The target was an MmcQ/YjbR family DNA-binding protein from Acidobacteriota, possibly a single domain of it. The site was a mostly helical surface with both hydrophobic and charged side chains.

Target sequence: MNFDTVRNIGLRLPGVEESTAYGQPALKIHGKLLACLPAHRSAEPASLVVCVDIHDRAELLAAAPDVYYVTEHYMAYSSVLVRLSRVTPDVLRDLLRMAHKFVTRNAAPRSPARKRRKLAPRK

Starting nanobody (VHH): QLQLVESGGGLVQAGGSMRLSCAASGTINILWMGWHRQAPGKQRELVAKIFLGREVLDDSVKGRFTISRDNTKNTVYLQMNSLKVEDTAVYYCAARTMGVGFQTYWGQGTQVTVSS

This is the structural model for those sequences.
């Protein structure tokens, strides 16, 4: 699976647009990163960076460490690295929908997160 | 809204087998579906789930239970083999949605009783 498949799936989500992040192909919604190819050398080839709640990241890492991973560089971000060879299009679609809901969680005016919660690293 | 319809359960002898099913009705995208159980006097605990295409089983049931999903029907099945008396519990289907707040929905539960 390559970024063309990621793009085709992601662009079907409301408000998602193709863009760049750190010189890499990316998907964004209202200027906020949804997913991108990793720019940092710590990521394995054919990986995707997907934005995710840190608690959901912990569950993904525990449930499928052969698919989802994180490196020291990426640990500080609310994201997970995904091995694209280890996911189906259906799983990728669900993962991108999860990312979409995470990134848009505070889109409504006067949302409960007025002081915008950045996810703390899980202990 | 998401509704979970459980089927299966009942009385079975130790060493026997049983299959539970749970169908999710509704149009909500599901993050995971699975089964928890609550034995008398104990807290509810995870038995098995399917999370983004991955089967996750508690260590106490690995090798004896399997979980599967029919994607076309949003239905999960729990095949329970080599049942032990300690598997006696109320088994609850559960699903977590990808909606705002990532809500968890629970079935009514079904009794599984394993007799010696």

All structures, and all verdicts on whether a swap strengthened, weakened or maintained binding, were computed rather than measured. Numbering is sequential along each chain and follows no antibody scheme.

The starting nanobody, the initial running best, met the target through Leu31 in CDR1, Phe51, Leu52, Arg54 and Val56 in CDR2, and Met98 in CDR3.

## Design 1: R54L

The binder's Arg54 lay against target Ala64 and formed a salt bridge with Asp66. Swapping it for leucine was predicted to be harmful. No reliable pose emerged, perhaps because the charge pair had helped position the starting binder.

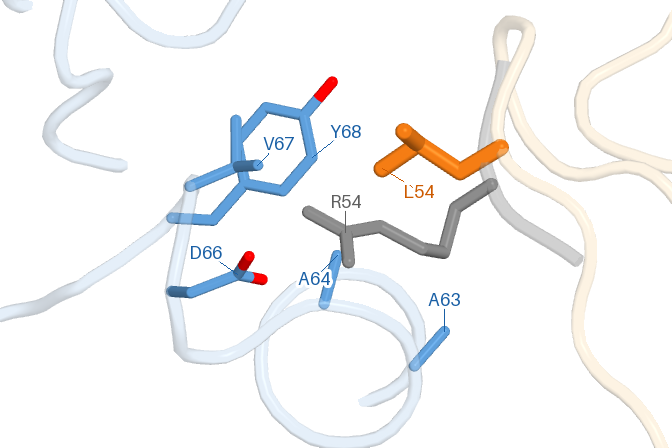
R54L near target Ala64 and Asp66, with the old side chain gray, the new one orange and target residues blue. Here and below, any dashes link polar atoms that lie close in one sampled model; the description keeps to bonds found in a majority of the models.

## Design 2: N29V+R54W

Asn29 in CDR1 grazed target Arg97, while Arg54 paired with target Asp66. Predicted binding was weaker with valine and tryptophan. The binder could not be placed with confidence, and the effects of the two swaps were inseparable.

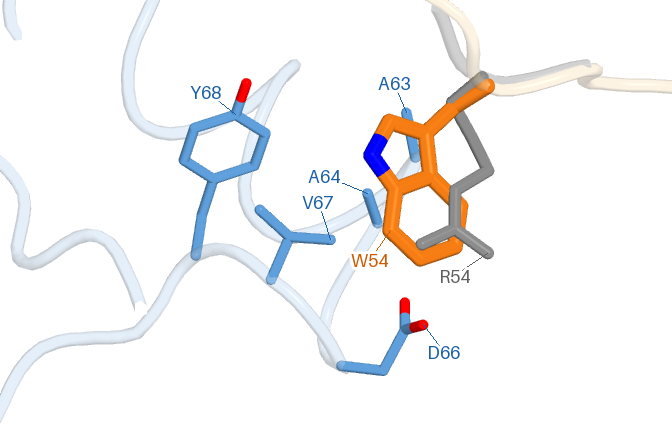
R54W laid onto the earlier pose, near target Ala64, Asp66 and Val67.

## Design 3: L31Y+L52S

Leu31 rested on target Met98, and Leu52 on target Leu60 and Asp94. Replacing both was computed to be unfavorable. The pose was uncertain; tyrosine may have been too bulky, or serine too small and polar to replace leucine.

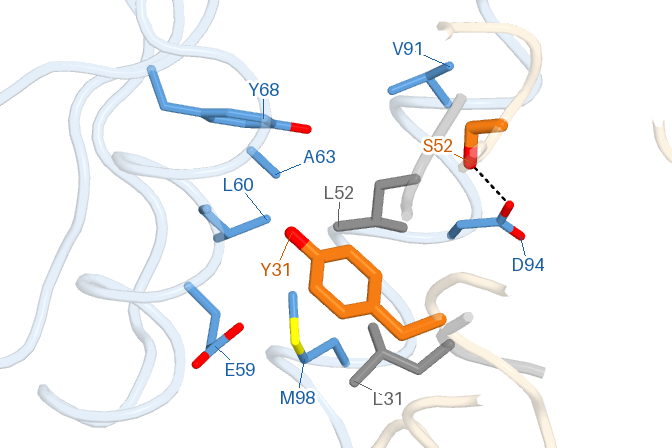
L31Y+L52S with target Leu60, Asp94 and Met98.

## Design 4: L31Y+R54Y

Tyrosines replaced Leu31, which touched target Met98, and Arg54, the partner of target Asp66. This design was expected to be a weaker binder. It gave no dependable pose from which to judge either ring.

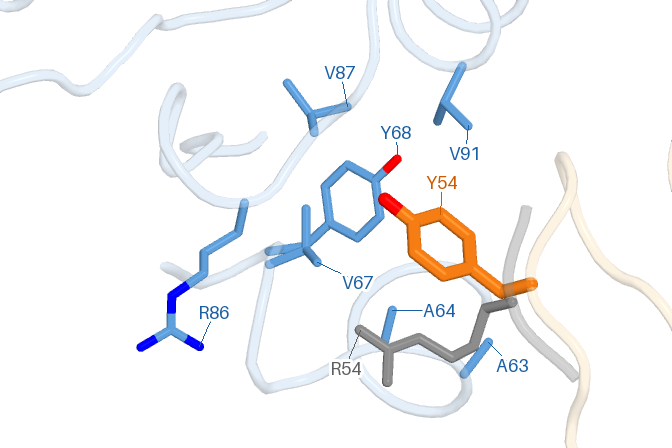
R54Y near target Ala64, Val67 and Val91.

## Design 5: R54W+F102I

The salt-bridging Arg54 was swapped along with Phe102 in CDR3, which only brushed target Asp56. The pair was predicted to be harmful, leaving the starting nanobody as the running best. The pose was again unresolved, as in each earlier design lacking Arg54.

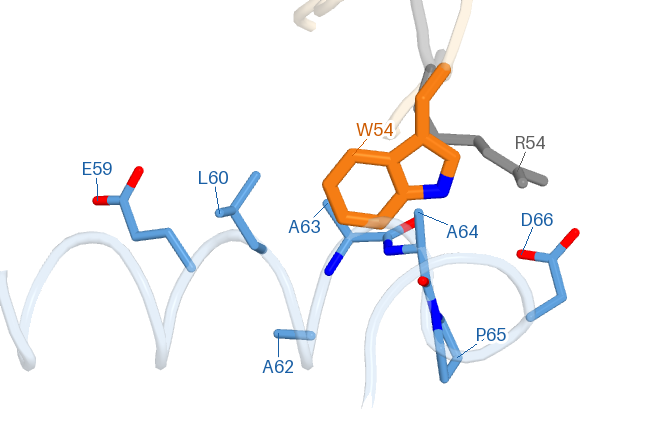
R54W superimposed on the earlier pose, beside target Ala63, Ala64 and Asp66.

## Design 6: M98Y

The binder's Met98 lay against target Asp94, Arg97 and Met98. With tyrosine there, predicted binding was far stronger, and this design became the running best. Tyr98 packed against target Met98 and Lys101. Elsewhere, Asn29 reached target Lys101, and Leu31 and Arg96 met target Glu59. The rigid ring probably suited the methionine and the hydrocarbon stem of lysine, helping neighbouring loops settle.

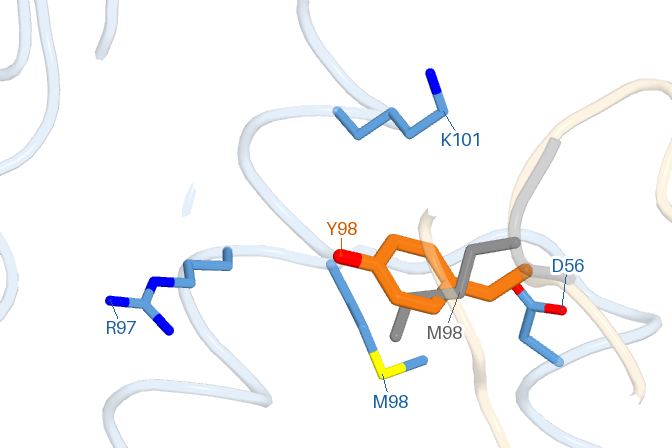
M98Y near target Met98 and Lys101, with the old binder laid onto the new pose.

## Design 7: I28N

Ile28 in CDR1 had no consistent contact with the target. Asparagine was predicted to be harmless, but offered no gain and was not kept. It also stayed clear of the target, which likely explained the tolerance.

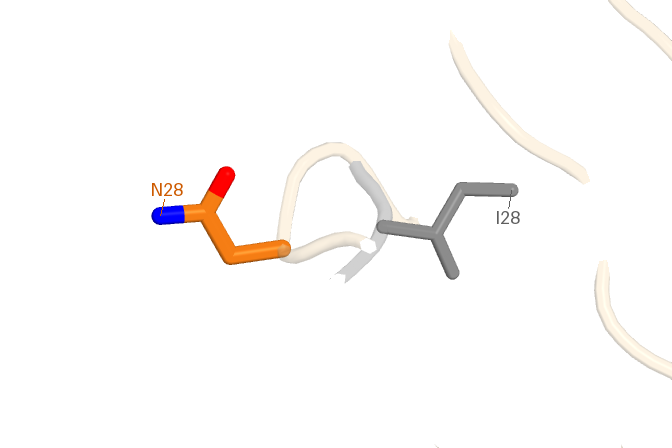
I28N, with no target residue close enough to draw.

## Design 8: R54L

With Tyr98 in place, Arg54 still bridged to target Asp66. Leucine was computed to be unfavorable and was dropped. Leu54 touched target Ala64, but the bridge was gone, as was another between binder Arg96 and target Asp56. A small hydrophobic contact apparently did not repay those losses.

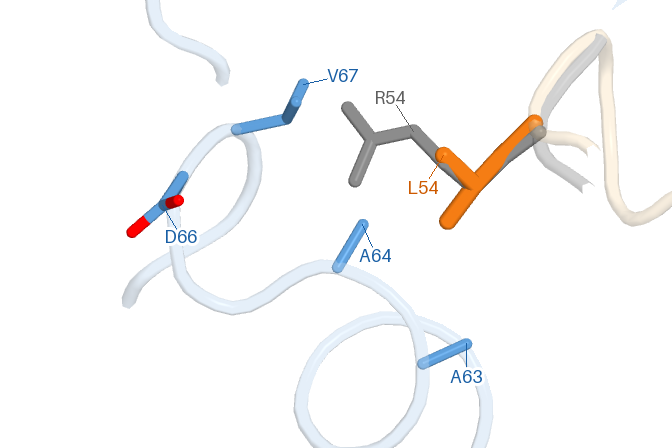
R54L beside target Ala64, Asp66 and Val67.

## Design 9: F102Y

In the running best, Phe102 leaned on target His55. Predicted binding was weaker with tyrosine, so phenylalanine stayed. Tyr102 preserved the packing and added a hydrogen bond to that histidine, so the contacts did not explain the decline.

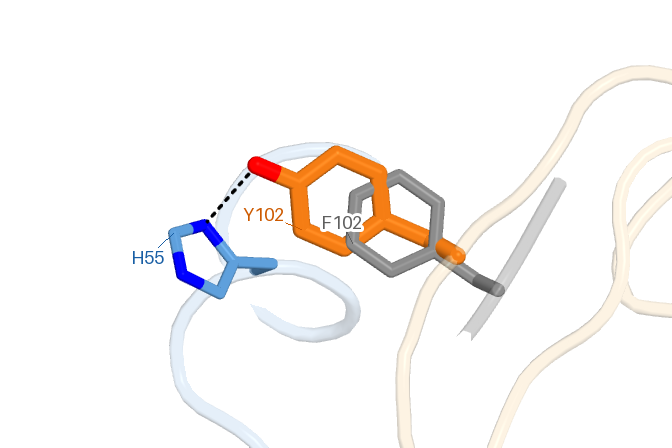
F102Y beside target His55.

## Design 10: F51L+R54L

Phe51 covered target Glu59, Leu60 and Ala63, and Arg54 paired with target Asp66. The double swap was predicted to be helpful and gave the new running best. Leu51 retained target Leu60, while Leu54 met target Val67 and Val91. Framework Arg69 gained a salt bridge to target Asp94, and Phe102 reached target Asp53 and Asp56. Leu31 left target Met98, and Arg96 and Gly99 lost their bonds to target Asp56.

Since R54L alone had been unfavorable, the smaller residue at 51 may have let Leu54 reach the hydrophobic valines. F51L was not tested alone.

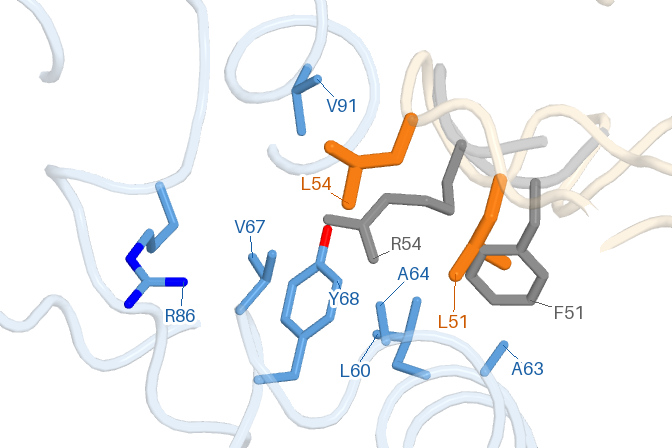
F51L+R54L with target Leu60, Val67 and Val91.

## Design 11: R96H

Arg96 in CDR3 lay along target Glu59 and formed a salt bridge with it. Histidine was computed to be highly unfavorable and was rejected. His96 still touched the glutamate but lost the bridge, probably because histidine is shorter and mostly uncharged.

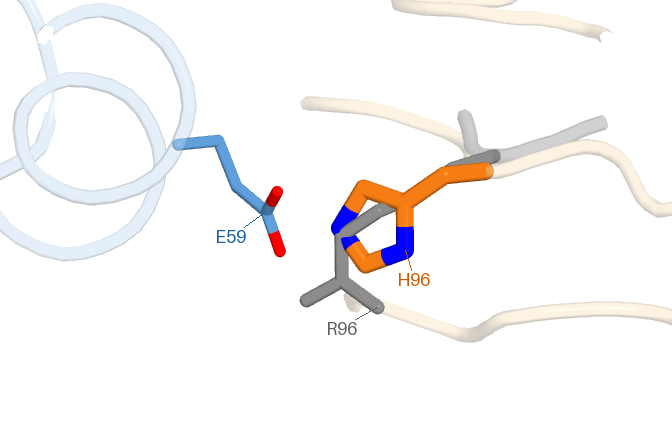
R96H beside target Glu59.

## Design 12: Y98W

Tyr98 rested against target Met98 and Lys101. The tryptophan design was expected to be a weaker binder, and tyrosine was retained. Trp98 had the same partners, leaving the cause unclear, although the larger ring may have fitted less well.

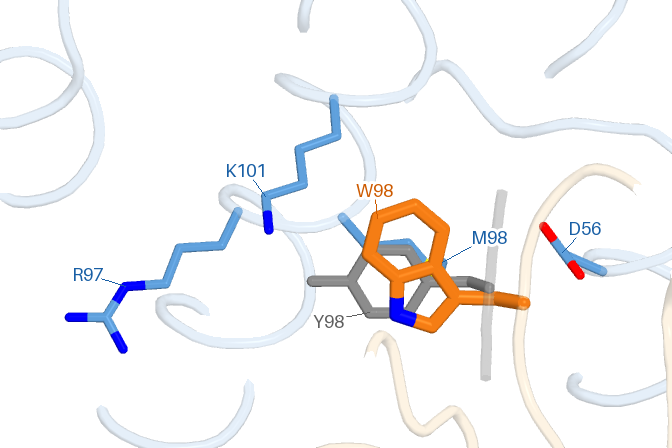
Y98W with target Met98 and Lys101.

## Design 13: F102T

Phe102 contacted target Asp53, His55 and Asp56. Threonine left predicted binding about the same and was not adopted. Thr102 made no lasting contact, while Leu31 regained target Met98. Either the ring contributed little or the recovered contact offset its loss.

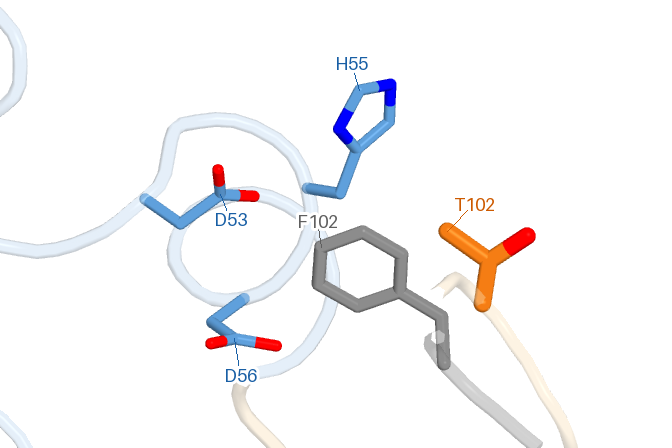
F102T near target Asp53, His55 and Asp56.

## Design 14: L31I+W32R

In CDR1, Leu31 touched target Glu59 and Trp32 hydrogen-bonded to it. Predicted binding was far weaker after the swaps, and neither was kept. Ile31 met target Asp56 and Met98, and Arg32 formed a salt bridge with target Glu59. However, the binder shifted, losing Arg69's bridge to target Asp94 and Arg96's packing against target Glu59. The new arginine may have competed with Arg96, though neither swap was isolated.

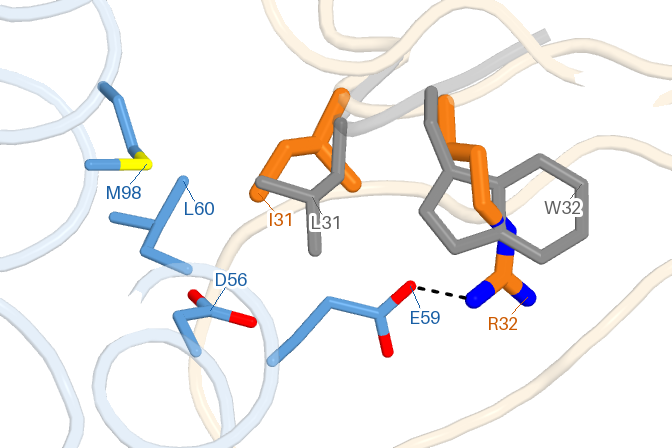
L31I+W32R with target Asp56, Glu59 and Met98.

## Design 15: V56G

Val56 in CDR2 made only glancing contact with target Ala63. Glycine was predicted to be very harmful and was discarded. Gly56 had no stable contact, and among other rearrangements Leu51 moved from target Leu60 to Ala63. Valine may have braced CDR2 in a shape that flexible glycine could not hold.

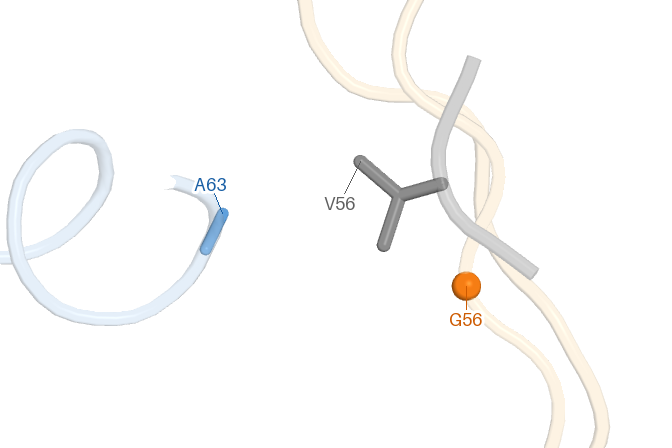
V56G near target Ala63.

## Design 16: K49W+L52Y

In CDR2, Lys49 skimmed target Ala63, while Leu52 nestled against target Asp94, Leu95 and Met98. The swaps were computed to be strongly unfavorable, so the running best stood. No trustworthy pose was found; either large ring could have crowded the interface.

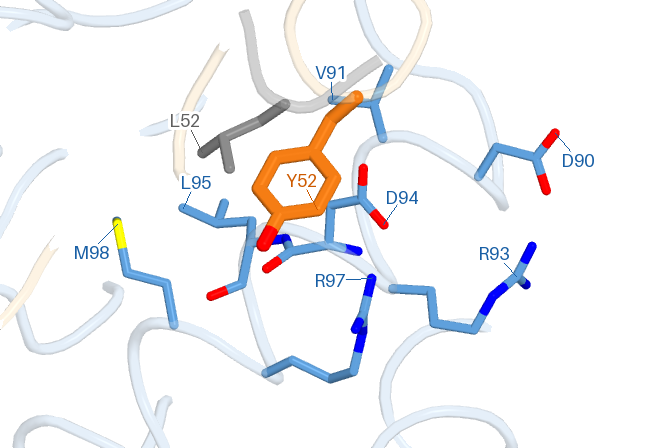
L52Y laid onto the earlier pose, near target Asp94, Leu95 and Met98.

## Design 17: E55P

Glu55 in CDR2 had no persistent target contact. Proline was predicted to be helpful and entered the running best. Pro55 made no steady contact either, and Phe102 lost target Asp56, so contacts did not account for the gain. Proline may have stiffened the loop, or removing a negative charge may have suited the acidic site.

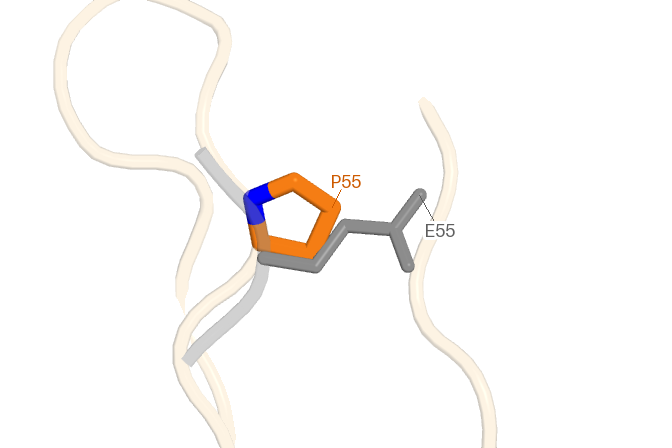
E55P, with no target residue near enough to show.

## Design 18: N29S+G53A

Asn29 lightly touched target Lys101, and the backbone of Gly53 in CDR2 hydrogen-bonded to target Asp94. This design was expected to be a stronger binder, and both swaps were kept. Ser29 settled against target Lys101, while Ala53 preserved the hydrogen bond and packed against target Asp90, Val91 and Asp94. Leu31 regained target Met98, and Phe102 target Asp56. The added methyl plausibly filled a small gap, but the gain could not be assigned to either swap.

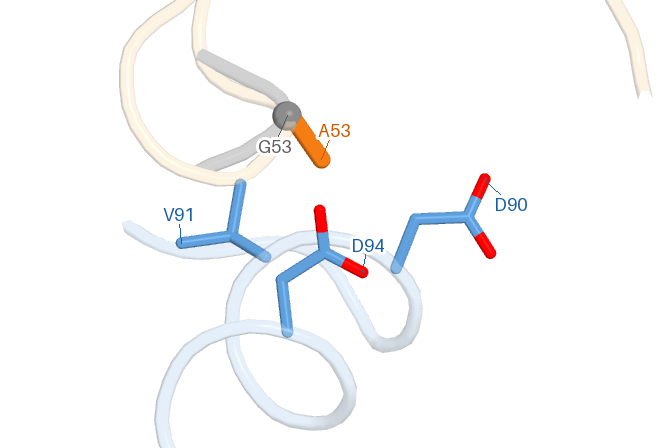
G53A with target Asp90, Val91 and Asp94.

## The best design

Design 18, carrying N29S+F51L+G53A+R54L+E55P+M98Y, was the best overall. Its predicted binding was far stronger than that of the starting nanobody, and its interface was modelled with confidence.

Final sequence: QLQLVESGGGLVQAGGSMRLSCAASGTISILWMGWHRQAPGKQRELVAKILLALPVLDDSVKGRFTISRDNTKNTVYLQMNSLKVEDTAVYYCAARTYGVGFQTYWGQGTQVTVSS

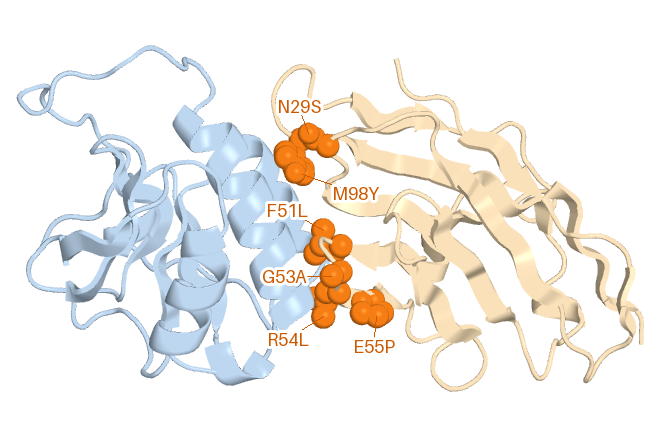
The final complex, with the target pale blue, the binder pale orange and side chains that differ from the start as orange spheres.

## What this target wants from a binder

The predictions favored compact hydrophobic side chains in CDR2: Leu51 on target Leu60, Leu52 on target Leu95 and Met98, and Ala53 and Leu54 on target Val91. Leu54 was favorable only alongside Leu51. At binder position 98, facing target Met98 and Lys101, tyrosine was preferred to methionine and tryptophan. Ser29 and Leu31 added packing on those same target residues.

The favored design also supplied partners for the site's acids. Arg96 and Trp32 engaged target Glu59, while framework Arg69 and Lys73 paired with target Asp94, although Lys73 sat near the like charge of target Arg97. Pro55 and Val56 were preferred despite little contact, possibly for loop shape.

The predictions argued against histidine at 96, glycine at 56 and tyrosine at 102, and against the combinations L31I+W32R, L31Y+L52S and K49W+L52Y. They tolerated asparagine at 28 and threonine at 102. An added hydrogen bond or salt bridge did not by itself ensure stronger predicted binding.